# Side-chain chemistry of a minibinder against a Hydrogenophaga transcriptional regulator

The site on this helix-turn-helix transcriptional regulator from Hydrogenophaga posed a problem of mixed chemistry. Aromatic and aliphatic side chains lay among charged ones, so a 74-residue minibinder had to cover nonpolar surface while accommodating polar neighbors. All structures and outcomes were computed, not measured.

Target sequence: MSTSYLEKFHLLPDETFVPVKVFPLMAGIAVSTAWRRAKLEPDFPKPVRLGQRCTRFRLGDIRRFLAEREARCGAS

Starting binder sequence: MSPELRERIERIVSSLSEQMRRGVMIMGELLARKGYSADIILLHAEVQVEMAKEDPEGNENFHAEIHRRAVAQQ

Co-folded model of the target and the binder:
Amino acid sequence: MSTSYLEKFHLLPDETFVPVKVFPLMAGIAVSTAWRRAKLEPDFPKPVRLGQRCTRFRLGDIRRFLAEREARCGAS
Amino acid sequence: MSPELRERIERIVSSLSEQMRRGVMIMGELLARKGYSADIILLHAEVQVEMAKEDPEGNENFHAEIHRRAVAQQ
């Protein structure tokens, strides 16, 4: 699977909508785990429903989650 | 946004369906209004083409919804 556009995500605006599979790849967790935690955890990024068959994450929400996780695990 | 930037985006997305091209243009105008540079807006358009290659149906539905929401905000 090509992940070349994942490298470009560091340059993209927070307003970018990305497929739900992108978040687990960026976070290093299984897709099923990401979906389950998104339903159960209030601070986990929530996918945005963009119609009946289109669910995406906002890239800014992914960034905020990863930054908050890094602060908990590495900086404090 | 400038006519030159719009034309460059149109060239980048020329292989996409009309619906996808329209959605990418709407997002480009949003990003320009928010003050993003032309380079970032063009990169965003290039990434939309790459996403369309991996999931054409999902990207078609996404851009249809972007258009619907843009119209609803008028």

Each design was built on the best binder so far, called the template, and compared with it. Changed residues always belong to the binder.

## Around the target's Tyr5

Design 1 combined Glu50→Leu, Phe62→Trp and Arg69→Glu. Glu50 had touched target Tyr5 and paired with Lys8, Phe62 had lain against target Phe17, Leu50, Cys54 and Arg56, and Arg69 had hydrogen-bonded to the target's Arg49 backbone. The changes were predicted to be about neutral for binding and were not kept. The binder shifted, and Trp62 met target Val20, Val31, Ala34 and Trp35, perhaps offsetting the lost polar contacts.

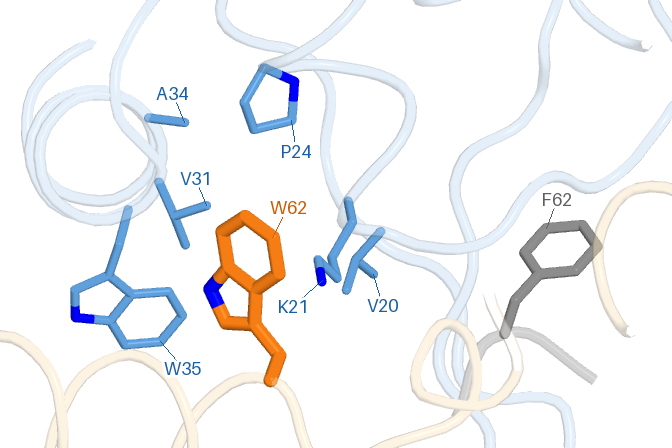
Phe62→Trp near target Val20, Val31, Ala34 and Trp35, with the old binder laid onto the new pose (old side chain gray, new orange, target blue). Here and below, any dashes link polar atoms that lie close in one sampled model; the text counts only contacts that most of the models share.

Design 2 carried Leu31→Trp, His44→Met and Glu50→Trp, replacing residues that touched target Pro13, Thr16 and Tyr5/Lys8, respectively. This left the predicted hold on the target about as it was, and the template stood. Both tryptophans reached more surface, but binder Met51 and Glu54 lost their packing against target Tyr5, suggesting an even trade.

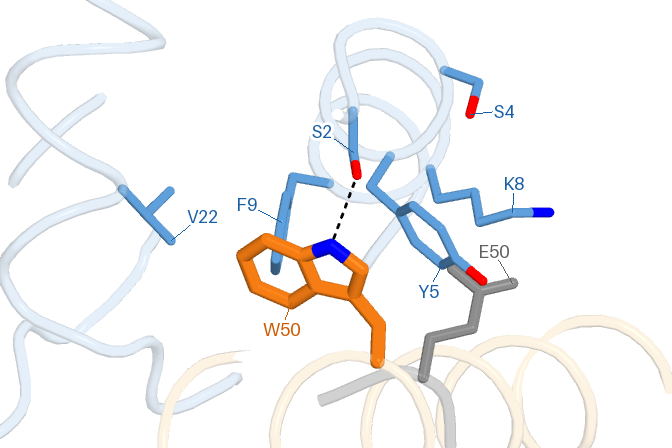
Glu50→Trp with target Ser2, Tyr5, Phe9 and Val22.

Design 3 introduced His44→Asn, Glu50→Met and Gly58→Ala. The first two positions had contacted target Thr16 and Tyr5/Lys8, while the glycine only grazed Cys54 and Arg56. Predicted binding declined. No reliable placement emerged, leaving the cause unresolved.

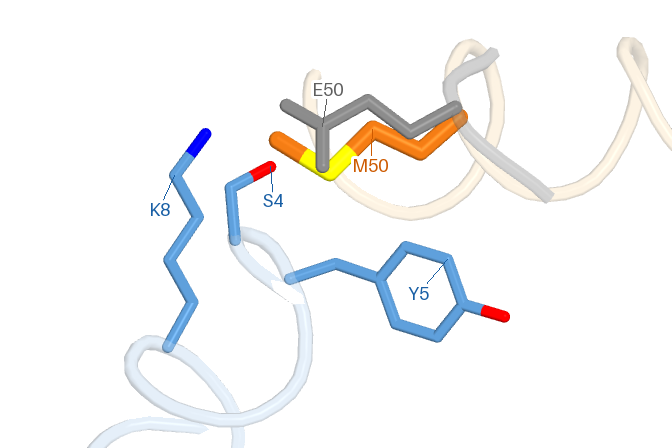
Glu50→Met near target Tyr5 and Lys8, with the variant laid onto the earlier pose.

Design 4 comprised Leu31→Gln, Glu54→Tyr and Glu65→Ser. Leu31 had touched target Pro13, Glu54 had bonded to target Tyr5 and Lys21, and Glu65 had rested on target Leu50. For predicted binding, the set was detrimental. The binding mode became uncertain, possibly through loss of the Lys21 salt bridge or of nonpolar cover on Pro13.

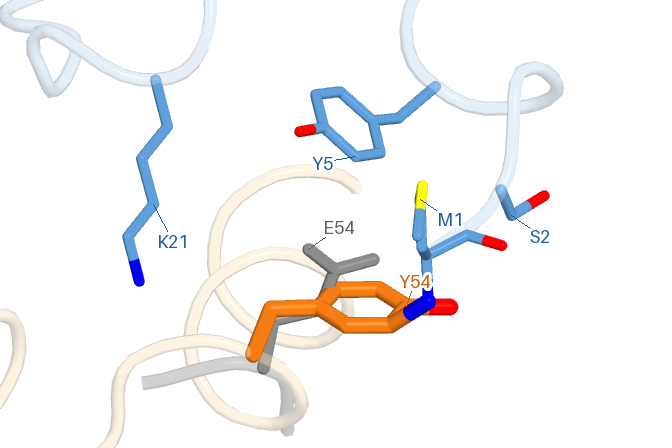
Glu54→Tyr with target Tyr5 and Lys21.

## The target's Pro19 patch and Leu50 strand

Design 5 joined Met51→Ile, Gly58→Ala and His63→Asn. Met51 had covered target Tyr5 and Pro19, Gly58 had skimmed Cys54 and Arg56, and His63 had no consistent partner. This binder was predicted to stick far better than the template and replaced it. Ile51 retained the methionine's partners, Ala58 settled against target Cys54, and Asn63 formed a backbone-to-backbone hydrogen bond with target Leu50. Closer seating along that strand may explain the gain, although no change was tested alone.

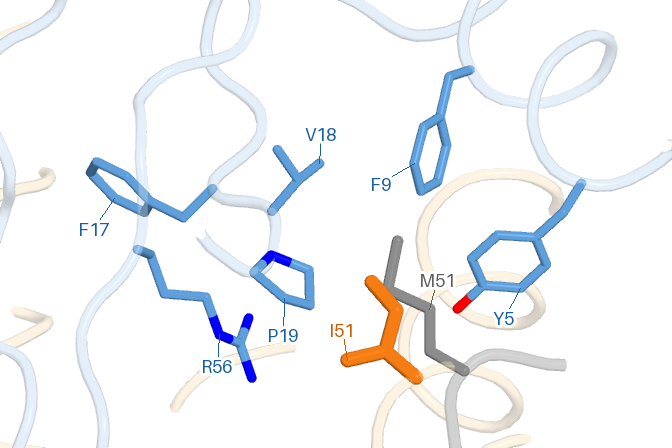
Met51→Ile with target Tyr5, Phe9, Pro19 and Arg56.

Design 6 made Leu31→Val, Ile51→Val and Gln74→Asn. Leu31 had touched target Pro13 and Glu15, Ile51 had touched Tyr5 and Pro19, and Gln74 had bonded to the Glu15 backbone. The changes hurt predicted binding severely. No dependable complex was obtained, plausibly because the shortened side chains fell short of their partners.

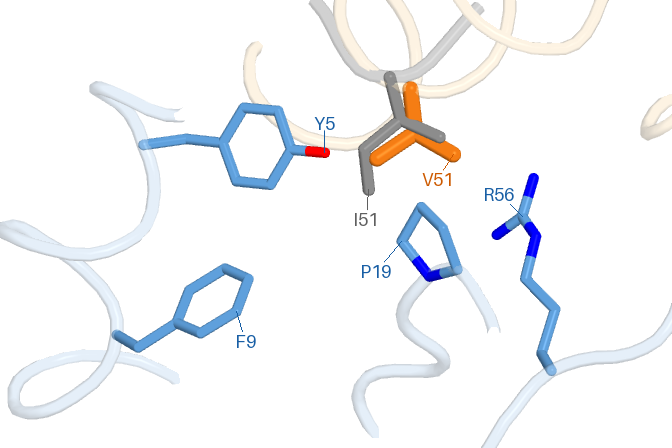
Ile51→Val with target Tyr5, Phe9 and Pro19.

Design 7 tested Ile51→Glu, Glu57→Ser and Ala58→Asp, removing packing on target Tyr5 and Pro19, a salt bridge to Arg53 and a contact with Cys54, respectively. The modelled hold became much looser, with no well-defined pose. Stripping water from carboxylates at packed positions was a likely cost.

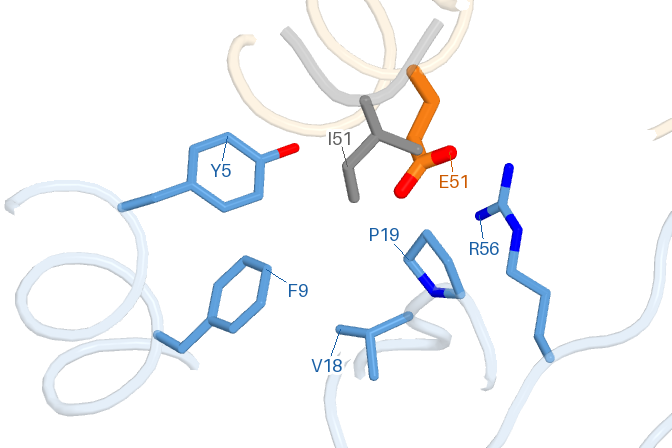
Ile51→Glu near target Tyr5, Pro19 and Arg56, with the variant laid onto the earlier pose.

Design 8 involved Val47→Leu, Ile66→Met and Gln74→Asn. Val47 had nestled among target Lys8, Phe9 and Leu12, Ile66 had met Leu50, and Gln74 had held Glu15. With these introduced, predicted binding fell sharply and the placement was unreliable. Leucine may have crowded position 47, though Gln74→Asn, shared with design 6, was also a suspect.

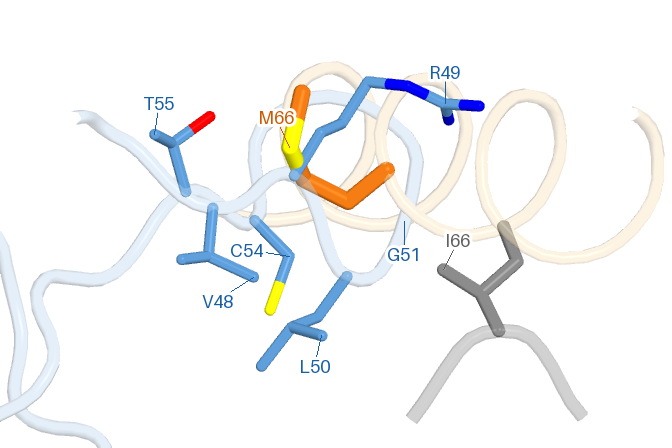
Ile66→Met near target Arg49, Leu50 and Cys54, with the variant laid onto the earlier pose.

## The target's Pro13–Phe17 loop and the charged rim

Design 9 combined Leu31→Asp, Glu54→Lys and Phe62→Tyr, at positions touching target Pro13/Glu15, Tyr5/Lys21 and Leu50/Cys54, respectively. The set was strongly detrimental to predicted binding. The binder moved, Lys54 only brushed target Ser2, and Tyr62 turned to target Phe17. Like charges placed near target Glu15 and Lys21 probably contributed.

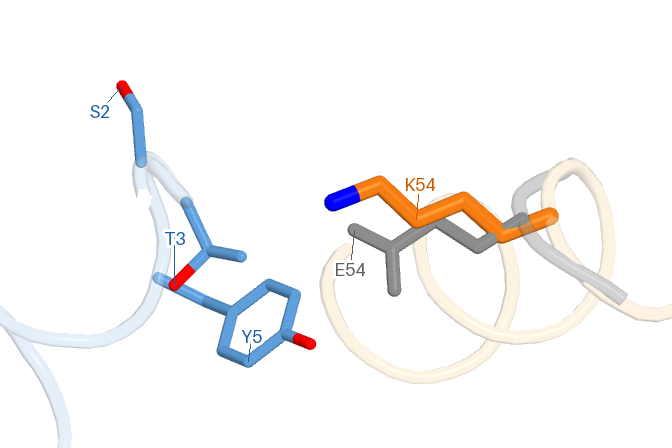
Glu54→Lys near target Ser2 and Tyr5, with the old binder laid onto the new pose.

Design 10 paired Ala70→Tyr with Gln74→Tyr. The alanine had touched target Phe17, and the glutamine had bonded to the Glu15 backbone. This binder was expected to stick worse than the template. Tyr70 reached target Val48 and Leu50, and Tyr74 bonded to target Arg58, but binder Leu30, Leu31 and Tyr36 lost their packing on target Glu15. The added bulk apparently eased helix 2 away from the loop.

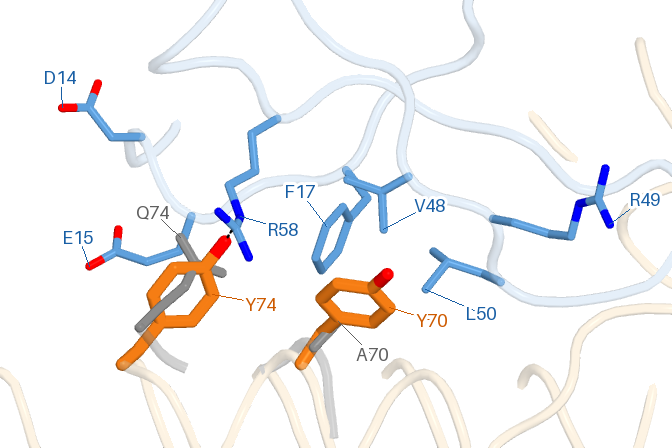
Gln74→Tyr and Ala70→Tyr with target Glu15, Phe17, Val48, Leu50 and Arg58.

Design 11 carried Lys34→Arg, Glu50→Tyr and Glu57→Ile. Lys34 and Glu57 had formed salt bridges with target Glu15 and Arg53, while Glu50 had touched Tyr5. The changes greatly hurt computed binding, and no convincing complex remained. Isoleucine's inability to pair with Arg53 was one possible cause.

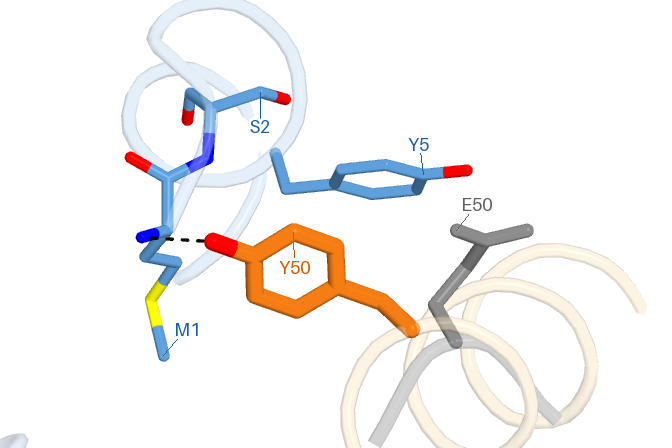
Glu50→Tyr with target Met1, Ser2 and Tyr5.

Design 12 introduced Met27→His, Glu50→Val and Ala70→Phe. Met27 had lain against target Glu15 and Phe17, Glu50 against Tyr5, and Ala70 against Phe17. These left the predicted hold far looser. His27 bonded to the target's Glu15 backbone, but the binder shifted and lost contacts with target Gln52 and Arg53. Crowding near Phe17 may have disturbed that distant edge.

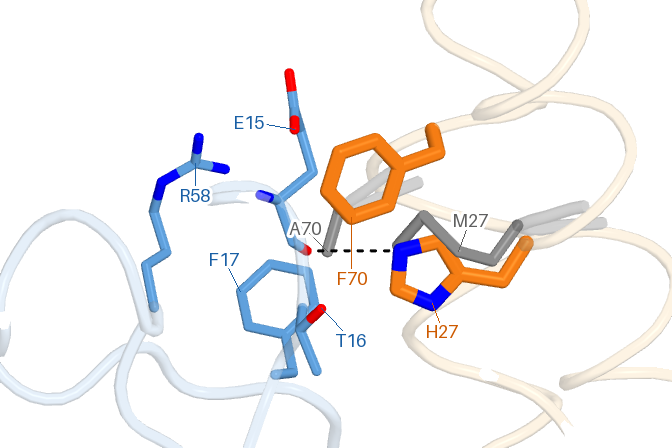
Ala70→Phe and Met27→His near target Glu15, Thr16 and Phe17, with the old binder laid onto the new pose.

Design 13 comprised Met27→Asn, Glu57→Arg and Ile66→Leu, replacing partners of target Glu15/Phe17, Arg53 and Leu50, respectively. Predicted binding declined steeply. In a shifted pose, Asn27 bonded to the target loop's backbone, but Arg57 and Leu66 found no lasting partners. Repulsion from target Arg53 may have outweighed the new hydrogen bonding.

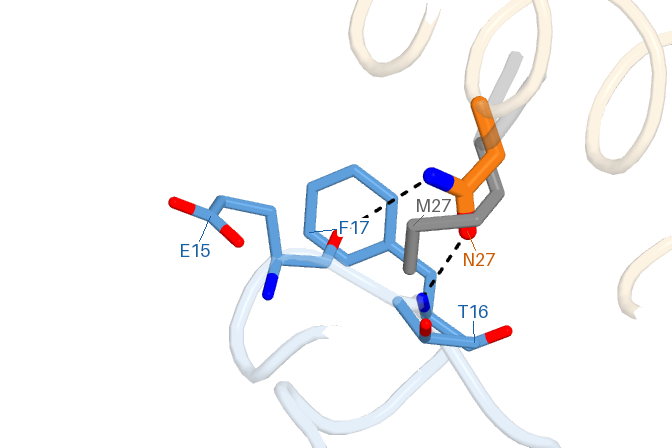
Met27→Asn near target Glu15, Thr16 and Phe17, with the old binder laid onto the new pose.

Design 14 made Glu54→Asp and Phe62→Leu. The glutamate had engaged target Tyr5 and Lys21, and the phenylalanine target Leu50 and Cys54. The pair was highly detrimental to modelled binding. Asp54 kept both partners, whereas Leu62 moved to target Val20 and contacts along target Gln52–Cys54 disappeared. This pointed to the lost ring, without isolating it.

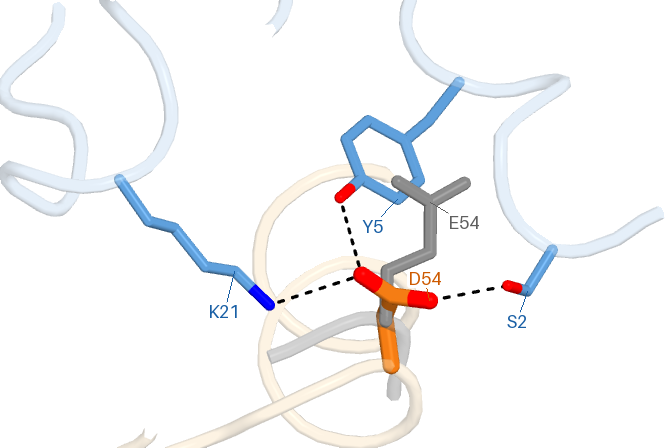
Glu54→Asp near target Tyr5 and Lys21, with the old binder laid onto the new pose.

Design 15 tested Lys34→Glu, Ile40→Val and Glu57→Arg. The charged residues had paired with target Glu15 and Arg53, and Ile40 had covered Pro13. This binder was predicted to stick far worse than the template and could not be placed reliably. The charge reversals probably turned attraction into repulsion.

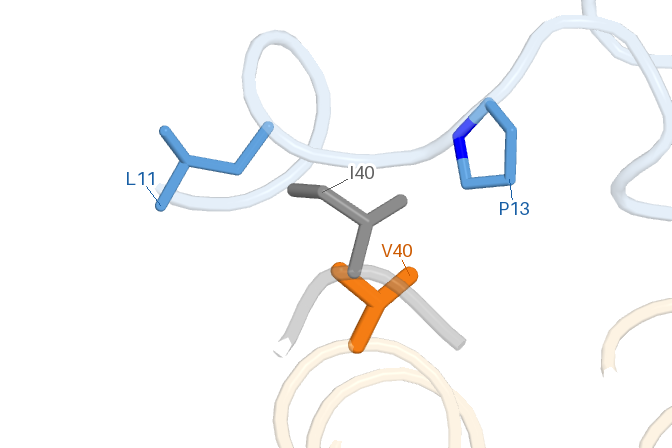
Ile40→Val with target Leu11 and Pro13.

## Binder helix 3 and its surroundings

Design 16 joined Ser14→Pro, His44→Tyr and Glu50→Met. Ser14 had no regular contact, His44 had touched target Thr16, and Glu50 had touched Tyr5. The changes helped predicted binding, and this design became the template. Pro14 stayed off the interface, Tyr44 rested on target Thr16, and Met50 spanned target Tyr5 and Lys8. Broader packing or a stiffer binder loop could have contributed. Glu50→Met had also appeared in the weaker design 3, so it did not ensure a gain.

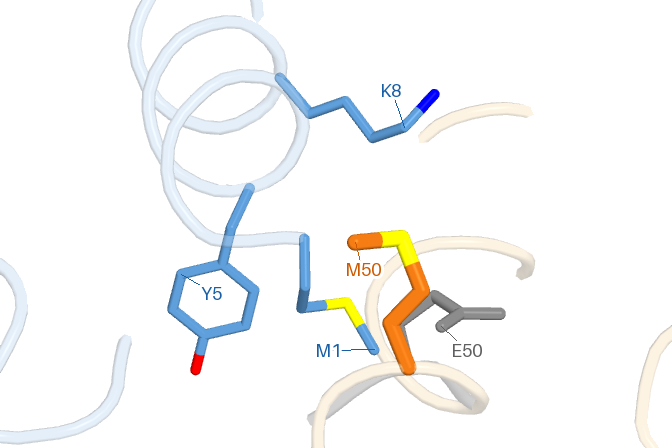
Glu50→Met with target Met1, Tyr5 and Lys8.

Design 17 involved Lys34→Thr, Ile51→Asp and Ala70→Ile. Lys34 had paired with target Glu15, Ile51 now lay against Phe9, Pro19 and Arg56, and Ala70 touched Phe17. The expected hold became far looser, without a trustworthy pose. A lost salt bridge, a poorly hydrated carboxylate and crowding were all plausible causes.

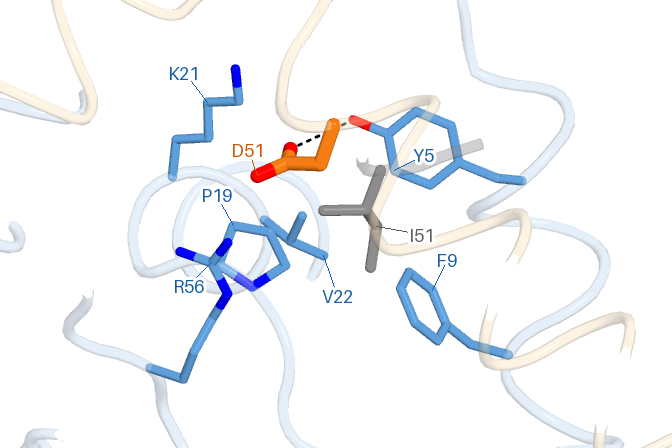
Ile51→Asp with target Phe9, Pro19 and Arg56.

Design 18 paired Ile51→Gln with Ile66→Lys, replacing the residues that touched target Phe9/Pro19/Arg56 and Leu50, respectively. Predicted binding improved, and both changes were kept. Gln51 lay against target Tyr5 and Pro19, while Lys66 maintained contact with Leu50 despite the like charge of nearby target Arg49. These contacts did not clearly explain the gain.

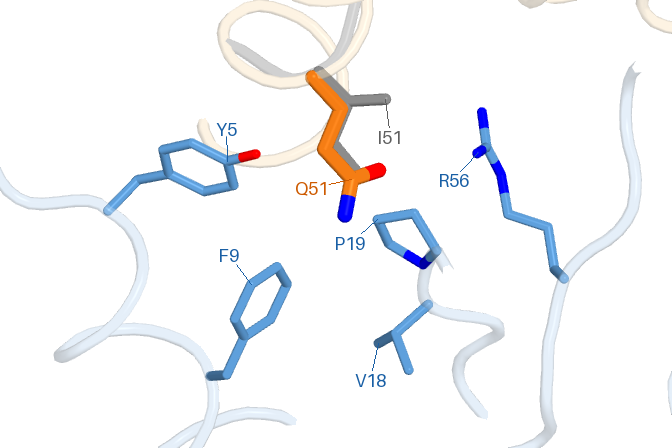
Ile51→Gln with target Tyr5, Phe9, Pro19 and Arg56.

## The assembled interface

Design 18 was the best overall, with a confidently modelled interface and far better predicted binding than the start. It accumulated Ser14→Pro, His44→Tyr, Glu50→Met, Met51→Gln, Gly58→Ala, His63→Asn and Ile66→Lys.

Final binder sequence: MSPELRERIERIVPSLSEQMRRGVMIMGELLARKGYSADIILLYAEVQVMQAKEDPEANENFNAEKHRRAVAQQ

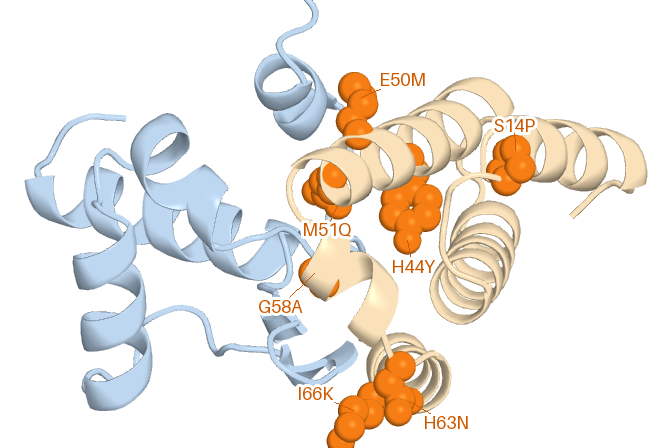
The final complex, with the target pale blue, the binder pale orange and side chains differing from the start as orange spheres.

## What the target wants from a binder

Because changes came in groups, these preferences were inferred. The predictions favored nonpolar cover for the target's Lys8–Pro13 stretch from binder Leu31, Ile40, Leu43 and Val47, with Met50 on target Tyr5 and Tyr44 on Thr16. Beside target Pro19, position 51 suited an uncharged side chain larger than valine, and both isoleucine and glutamine served.

Along target Leu50–Cys54, the models favored binder Ala58, Phe62, the backbone hydrogen bond of Asn63, and isoleucine or lysine at 66. Around target Glu15 and Phe17, they favored Met27, a small Ala70 and the reach of Gln74. Binder Lys34 and Glu57 supplied complementary charges for target Glu15 and Arg53. Glu54 was also retained against target Tyr5, although its salt bridge to Lys21 was absent from the final model.

The predictions argued against reversing those charges, placing acids at binder positions 31, 51 or 58, enlarging position 70, or shortening the side chains that reached the target's Pro13–Phe17 loop. New contacts offered little when they came at the expense of the existing fit.